Side-chain swaps in a nanobody against ClpS

The target was the ATP-dependent Clp protease adapter protein ClpS from Rhizobiaceae.

Target sequence: MAGDTTLTPKTTTKPKLERPKLYKVMLVNDDYTPREFVTMVLKAVFRMSEDTGRRVMMTAHQMGVAVVVVCTKDIAETKATEAIDLAKEAGFPLMFTTEPEE

Starting nanobody, numbered sequentially along the chain: EVQLVESGGGLVQAGGSLRLSCAASGRTSSILYMGWFRQAPGKERTFVARIRWKRGRTYYADSVKGRFTISRDNAKNTVYLQMNSLKPEDTAIYYCAALVLSSGGFGELYWGQGTQVTVSS

This is the structural model for those sequences.
């Protein structure tokens, strides 16, 4: 029998084997997207406060990337897509990517 | 609440080498990335190199590729910068940085105090 740690045989046909593997949503710096817009996306999509959003935006500026959130793969991909689509609608090349936490 | 302490800076002739170290203490289990930045007199602080803490993947600024190597020792919570073939334009204060996962789920950036590297011709 498969548990979360032992990976024993499947217990039912339905329970998806969501491994407890987390993913980072990464904000990628670019030279074209205004800082105010980046902060707005972080607030709207990732529910950051103004202060946190500015700090994460500045981290991306300084390091070239920033970690926005760590969550499950499906949520990370959904949130990254929402943010990318918002930027695309506004005409900016702002990019978010996902990668494993480890 | 991560503290970073750099060491290894100094005066060196062009063509020479130096190895910088940066020891992290405090909430080190949440470190995602560590890296090196530098600030030349009158200039903005710029990226030099960073390393993904657990998997060790490295990233470099174009100006240092092939000359500088970032590495880490996870057991000692220490990141290193091996600087070879040094040029006068590498003269700067070198800062260690750590990107640490906050309780809120985003990365927080922490800085060391810096160590001076001076490359004479």
């Amino acid at each position: 029998m498969a548990g979360d740690t032992t990976l024993t045989p499947k217990t039912t046909t339905k329970p998806k084997l969501e491994r407890p593997k987390l993913y980072k949503v990464m904000l990628v710096n670019d030279d074209y997207t205004p800082r105010e817009f980046v902060t707005m996306v972080l607030k709207a999509v990732f529910r950051m406060s103004e202060d946190t959003g500015r700090r994460v935006m500045m981290t991306a500026h300084q390091m070239g990337v920033a970690v926005v959130v760590v969550c499950t793969k499906d949520i990370a991909e959904t949130k990254a897509t929402e943010a990318i689509d918002l930027a695309k609608e506004a005409g900016f090349p702002l990019m978010f990517t996902t990668e494993p936490e480890e | 609440e991560v503290q970073l302490v750099e060491s290894g800076g100094g005066l060196v002739q062009a063509g020479g080498s130096l190895r910088l170290s940066c020891a992290a203490s405090g909430r080190t289990s949440s470190i995602l990335y560590m890296g090196w930045f530098r600030q030349a007199p009158g200039k903005e602080r710029t990226f030099v190199a960073r390393i993904r803490w657990k998997r060790g993947r490295t990233y470099y600024a174009d100006s240092v590729k092939g000359r500088f190597t970032i590495s880490r020792d996870n057991a000692k919570n220490t990141v290193y910068l091996q600087m070879n073939s040094l040029k006068p334009e590498d003269t700067a204060i070198y800062y260690c940085a750590a990107l640490v996962l906050s309780s809120g789920g985003f990365g927080e950036l922490y800085w060391g105090q810096g160590t001076q590297v001076t490359v004479s011709s």

All structures and binding effects here were computed rather than measured.

The first mutant made two CDR3 swaps, L99K and F106Y, in the starting design, which served as the template. L99 had rested against the target's M63, and F106 against its T52, V56 and V68. The predicted outcome was a large loss of affinity. No reliable binding pose emerged. Both swaps put polar groups against mostly greasy surfaces, so either could have been responsible.

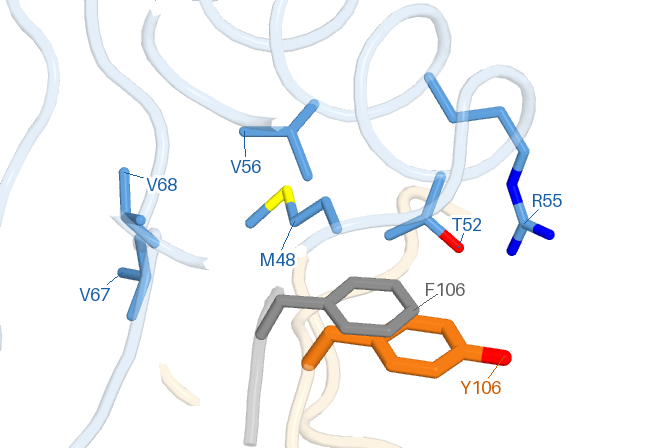
F106Y overlaid on the template's pose near target T52, V56 and V68, with the old side chain gray, the new one orange and target residues blue. These views use one predicted model apiece and draw its polar contacts as dashes; the discussion ignores those that don't recur across predictions.

The next mutant combined L32F, R52L and R55V. In CDR1, L32 had touched target V67. In CDR2, R52 had formed a salt bridge with target E99 and hydrogen bonds to the backbone of P100 and E102, while R55 lay against that same E102. As a result of these swaps, predicted affinity fell sharply. The nanobody could not be placed with confidence, perhaps because it had lost positive charges facing the target's acidic tail.

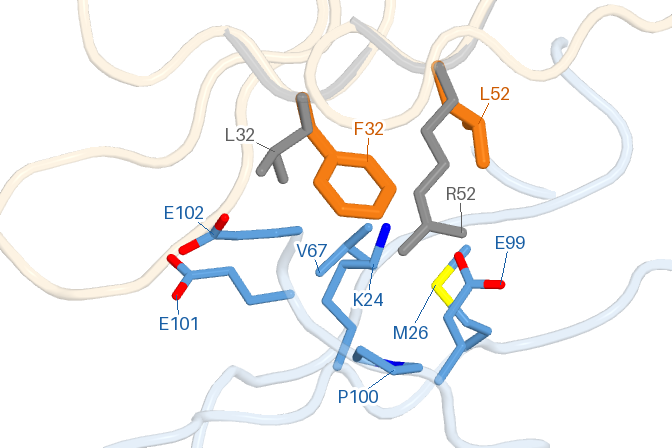
R52L and L32F overlaid on the template's pose, near target K24, V67, E99 and E102.

G105W and L109K changed CDR3, where G105 had shared a backbone hydrogen bond with target V70 and L109 had leaned on target T59, Q62 and M63. Relative to the template, the pair was predicted to be highly detrimental to binding. The pose became uncertain. Tryptophan may have restricted a flexible loop, or lysine may have been costly to bury.

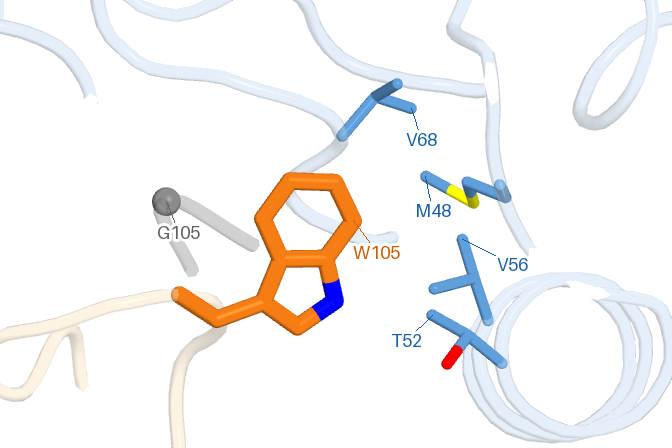
G105W with target M48, T52, V56 and V68.

R50E, G107R and E108G came together. R50 had touched target M63 and hydrogen-bonded to its backbone, G107 had paired backbone to backbone with target V67, and E108 had grazed the target's R55. The computed outcome was a steep loss of affinity. There was no dependable pose, and both the charge reversal at 50 and crowding at 107 were plausible causes.

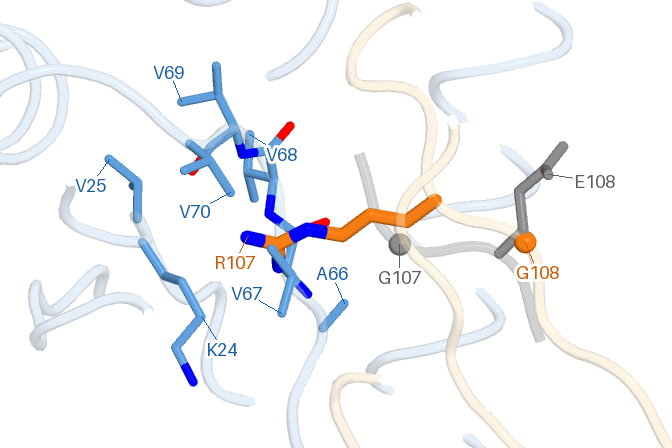
G107R and E108G overlaid on the template's pose, beside target A66 through V70.

F106N, on its own, replaced the ring that had lain against target T52, V56 and V68. With this swap, modelled affinity dropped a long way. No convincing complex formed. The likely reason was that a small polar amide made a poor partner for this largely hydrophobic patch.

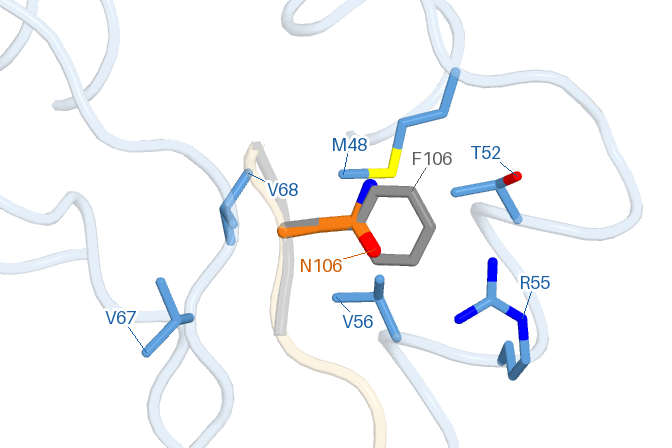
F106N among target M48, T52, V56 and V68.

R55L and G105L put leucines where the nanobody had touched target E102 and bonded to the backbone of target V70. The swaps were expected to harm binding badly compared with the template. The binding mode was unresolved. As with G105W, a side chain at 105 may have disturbed the loop, though neither swap was tested alone.

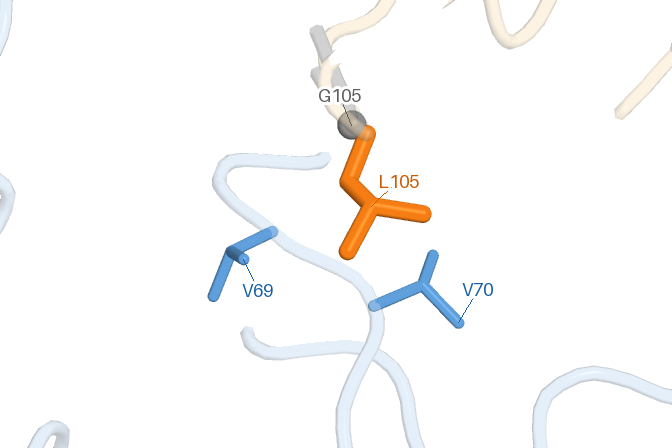
G105L overlaid on the template's pose, next to target V69 and V70.

Another mutant joined R50M and R55Y to F106N. The original residues had met the target at M63, at E102 and around V56, respectively. The prediction was a large loss of affinity, with no trustworthy pose. F106N alone had been enough to do that, so little could be learned about its companions.

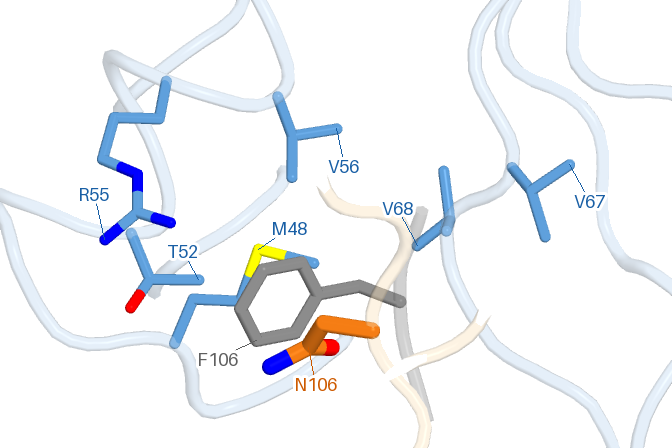
F106N overlaid on the template's pose, facing target T52, V56 and V68.

L99I and G107R altered the leucine beside target M63 and the glycine paired with target V67. As a result, computed affinity decreased greatly. The model gave no firm placement. Arginine seemed the likelier cause, since closely paired backbones can leave little room, but isoleucine's different branching could also have mattered.

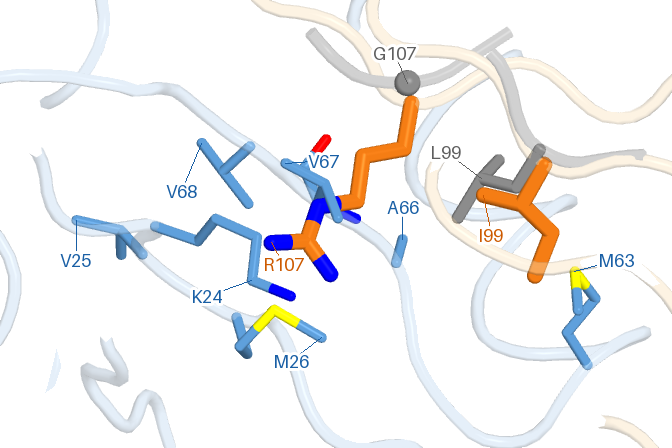
G107R and L99I overlaid on the template's pose, near target M26, M63 and V67.

G107H and L109N replaced that same glycine and the leucine lying on target T59, Q62 and M63. This combination was predicted to be far worse for binding than the template. The contacts could not be trusted. Histidine may have crowded the backbone pairing, while asparagine would have offered less nonpolar surface to the target's helix.

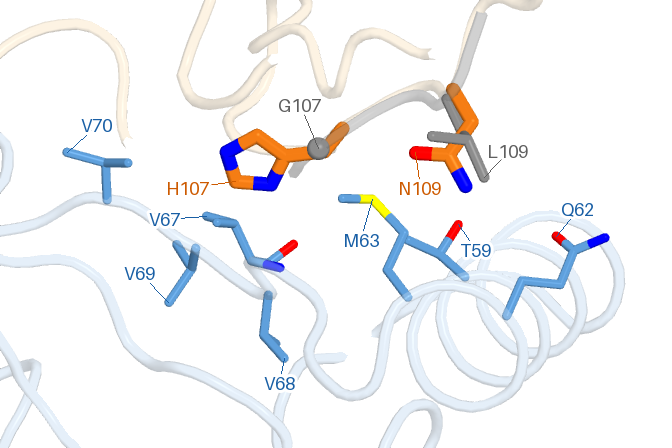
G107H and L109N overlaid on the template's pose, with target T59, Q62, M63 and V67.

L101V and F106P shrank two CDR3 residues. L101 had contacted target V70, and F106 had covered target T52, V56 and V68. The predicted outcome was a large gain of affinity, and this mutant became the template.

V101 now touched target K24, and P106 sat against target M48 and V56. Elsewhere, the nanobody's L32 moved from target V67 to K24 and M26, its Y33 gained contact with target V65 but lost a hydrogen bond to K24, and its R52 released the backbone of target P100. Proline, unlike asparagine or tyrosine, kept the side chain at 106 wholly nonpolar, and it may have stiffened the loop in a useful shape. The two swaps' contributions could not be separated.

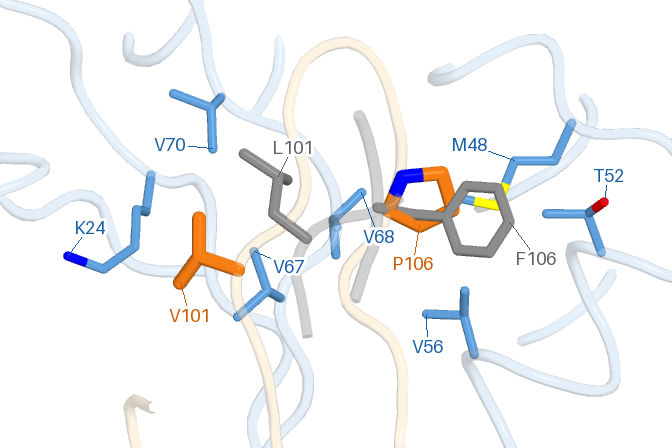
F106P and L101V with target K24, M48, V56 and V70.

L32D put an acid in place of the leucine now resting on target K24 and M26. With this swap, predicted affinity fell steeply. No clear pose remained. In this template, the aspartate apparently could not make up for the lost hydrophobic contact, even with a lysine nearby.

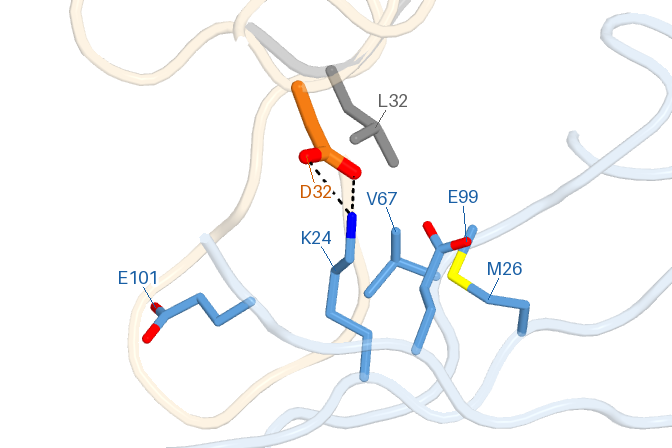
L32D near target K24, M26, V67 and E99.

L32D was then combined with R50K and S102K. Besides L32's contacts with target K24 and M26, R50 had touched target M63 and bonded to its backbone, and S102 had brushed target V70. Relative to the template, the trio was predicted to be beneficial for binding, and all three swaps were carried forward.

D32 formed a salt bridge with target K24, although it also sat near the like charge of target E99. K50 kept the hydrogen bond without the packing, and K102 still only skimmed the target. The nanobody's P106 and L109 picked up target V68 and Q62, respectively, while its L99 left target M63. Aspartate at 32 thus seemed to depend on one or both lysines, perhaps through a small shift in fit. The contacts did not show how.

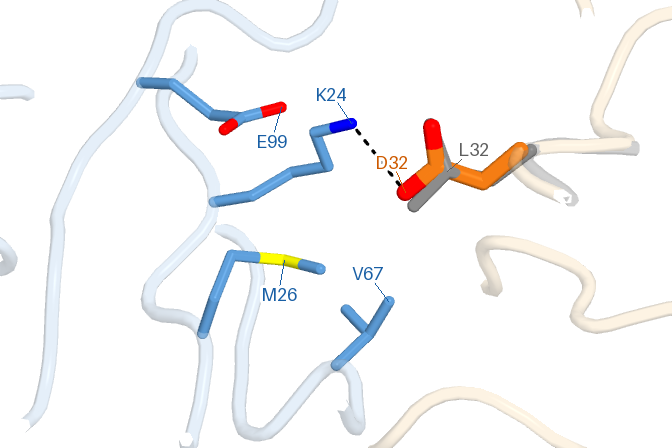
L32D with target K24, M26, V67 and E99.

D32G removed the side chain that had paired with target K24 and lain near target E99. The modelled outcome was a large loss of affinity. Glycine made no lasting contact with the target. Position 32 probably needed to contribute something, either leucine's packing or, in suitable surroundings, aspartate's salt bridge.

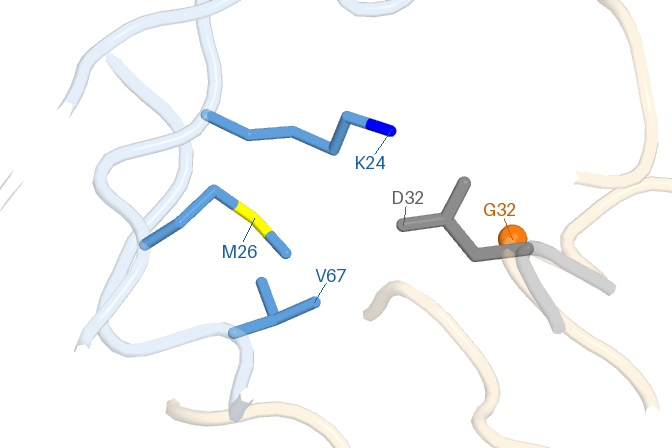
D32G beside target K24, M26 and V67.

K50H and V101L changed the lysine bonded to the backbone of target M63 and a valine that by now only grazed target K24, V67, V70 and E101. As a result, expected affinity decreased sharply. The complex had no well-defined arrangement. Histidine may have been too short for the hydrogen bond, or leucine may have fitted poorly in the proline-containing loop.

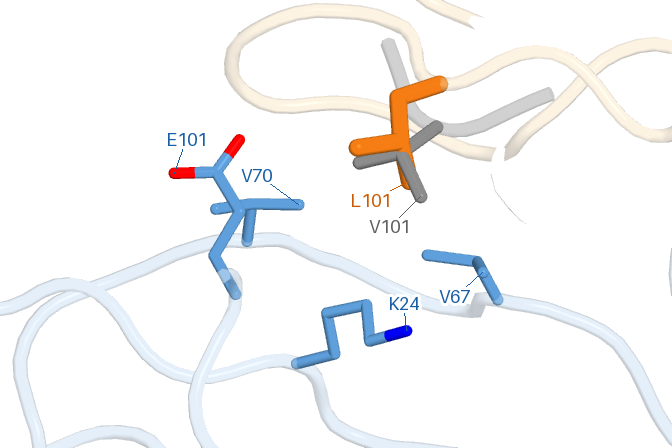
V101L among target K24, V67, V70 and E101.

K50R and L109E swapped that same lysine and the leucine against target T59, Q62 and M63. The pair was predicted to be strongly detrimental relative to the template. No credible pose was found. Arginine at 50 had been compatible with earlier poses, so suspicion fell mainly on placing a charged glutamate against the target's helix.

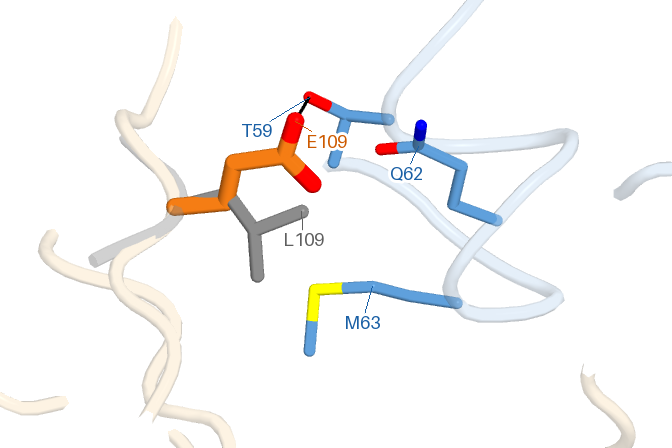
L109E facing target T59, Q62 and M63.

P106K replaced the proline nestled among target M48, T52, V56 and V68. The predicted result was a heavy loss of affinity. The nanobody found no settled position. Like asparagine before it, lysine probably brought too much polarity to this patch, and it also gave up proline's rigidity.

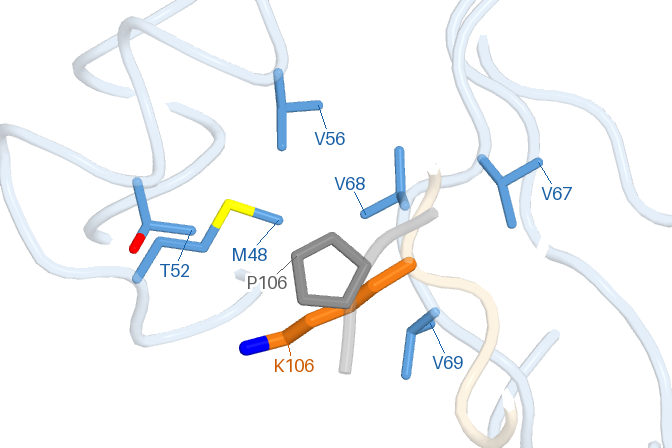
P106K overlaid on the template's pose, amid target M48, T52, V56 and V68.

R52K exchanged the arginine that had formed a salt bridge with target E99 while lying close to the positive target K24. With this swap, predicted affinity increased, and the mutant became the template. K52 kept both the salt bridge and the like-charged neighbor, so the contacts did not explain the gain. Lysine's smaller tip may simply have fitted this cluster of charges more easily.

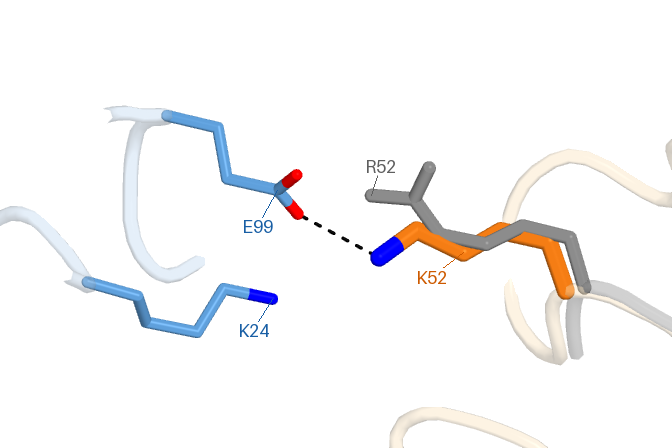
R52K with target K24 and E99.

K50F put an aromatic ring in place of the lysine that had hydrogen-bonded to the backbone of target M63. Relative to the template, it was predicted to be severely detrimental to binding. The pose was left in doubt. A phenylalanine side chain cannot donate that hydrogen bond, which probably accounted for at least part of the loss.

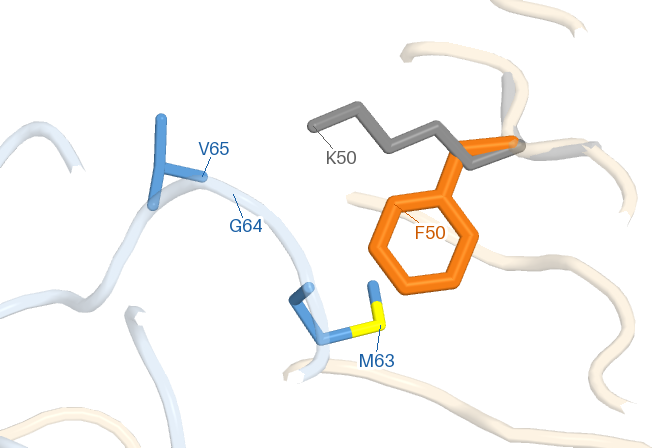
K50F overlaid on the template's pose, next to target M63, G64 and V65.

K50R, alone this time, restored arginine where lysine had bonded to the backbone of target M63. The predicted outcome was a loss of affinity. R50 kept the hydrogen bond and pressed against target M63, G64 and V65. The nanobody's L99 regained target M63, but its Y33 lost that residue and its L109 lost target Q62. The bulkier group may have made its own contacts at its neighbors' expense.

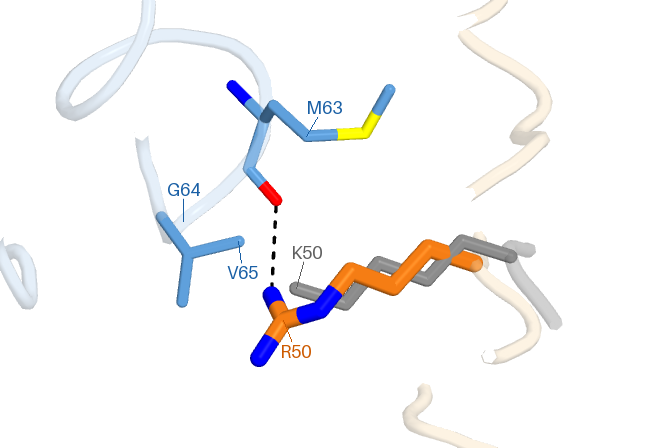
K50R with target M63, G64 and V65.

The best design overall was the template left by R52K. It carried L32D, R50K, R52K, L101V, S102K and F106P, and it was predicted to bind far better than the starting nanobody, with a confidently modelled interface.

Final sequence: EVQLVESGGGLVQAGGSLRLSCAASGRTSSIDYMGWFRQAPGKERTFVAKIKWKRGRTYYADSVKGRFTISRDNAKNTVYLQMNSLKPEDTAIYYCAALVVKSGGPGELYWGQGTQVTVSS

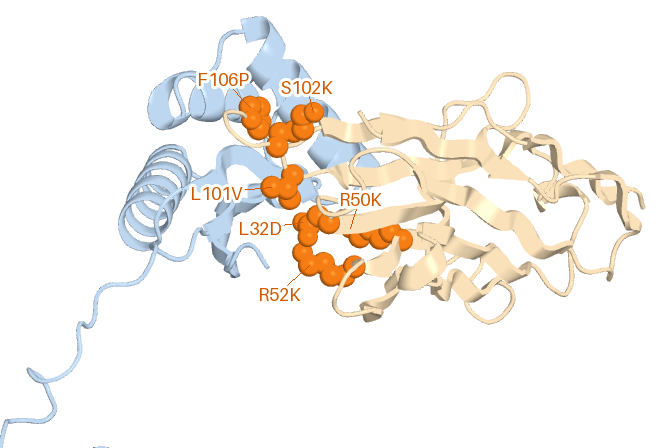
The whole final complex, with the target pale blue, the nanobody pale orange and the side chains that differ from the start shown as orange spheres.

Against this target, the predictions favored a CDR3 that covered the hydrophobic surface with nonpolar side chains. Proline at 106, which arrived together with valine at 101, sat among target M48, T52, V56 and V68. Leucine at 109 lay on target T59, Q62 and M63, leucine at 99 met target V65 and V67, and glycine at 107 paired its backbone with that of target V67. Outside CDR3, the nanobody's aromatic Y33 and F37 added packing around target M63.

Around that core, the predictions favored well-matched charges and hydrogen bonds. Lysine did better than arginine both at 50, where it bonded to the backbone of target M63, and at 52, where it paired with target E99. The nanobody's K54 and R55 held target E102. Aspartate at 32 suited target K24, but only once the lysines at 50 and 102 accompanied it.

The predictions argued most clearly against a polar or charged residue at 106, glycine at 32 and phenylalanine at 50. Bulky replacements for the glycines at 105 and 107, polar or charged residues at 109, and removal of the positive charges at 52 and 55 also looked best avoided, although those swaps were only ever tested alongside others.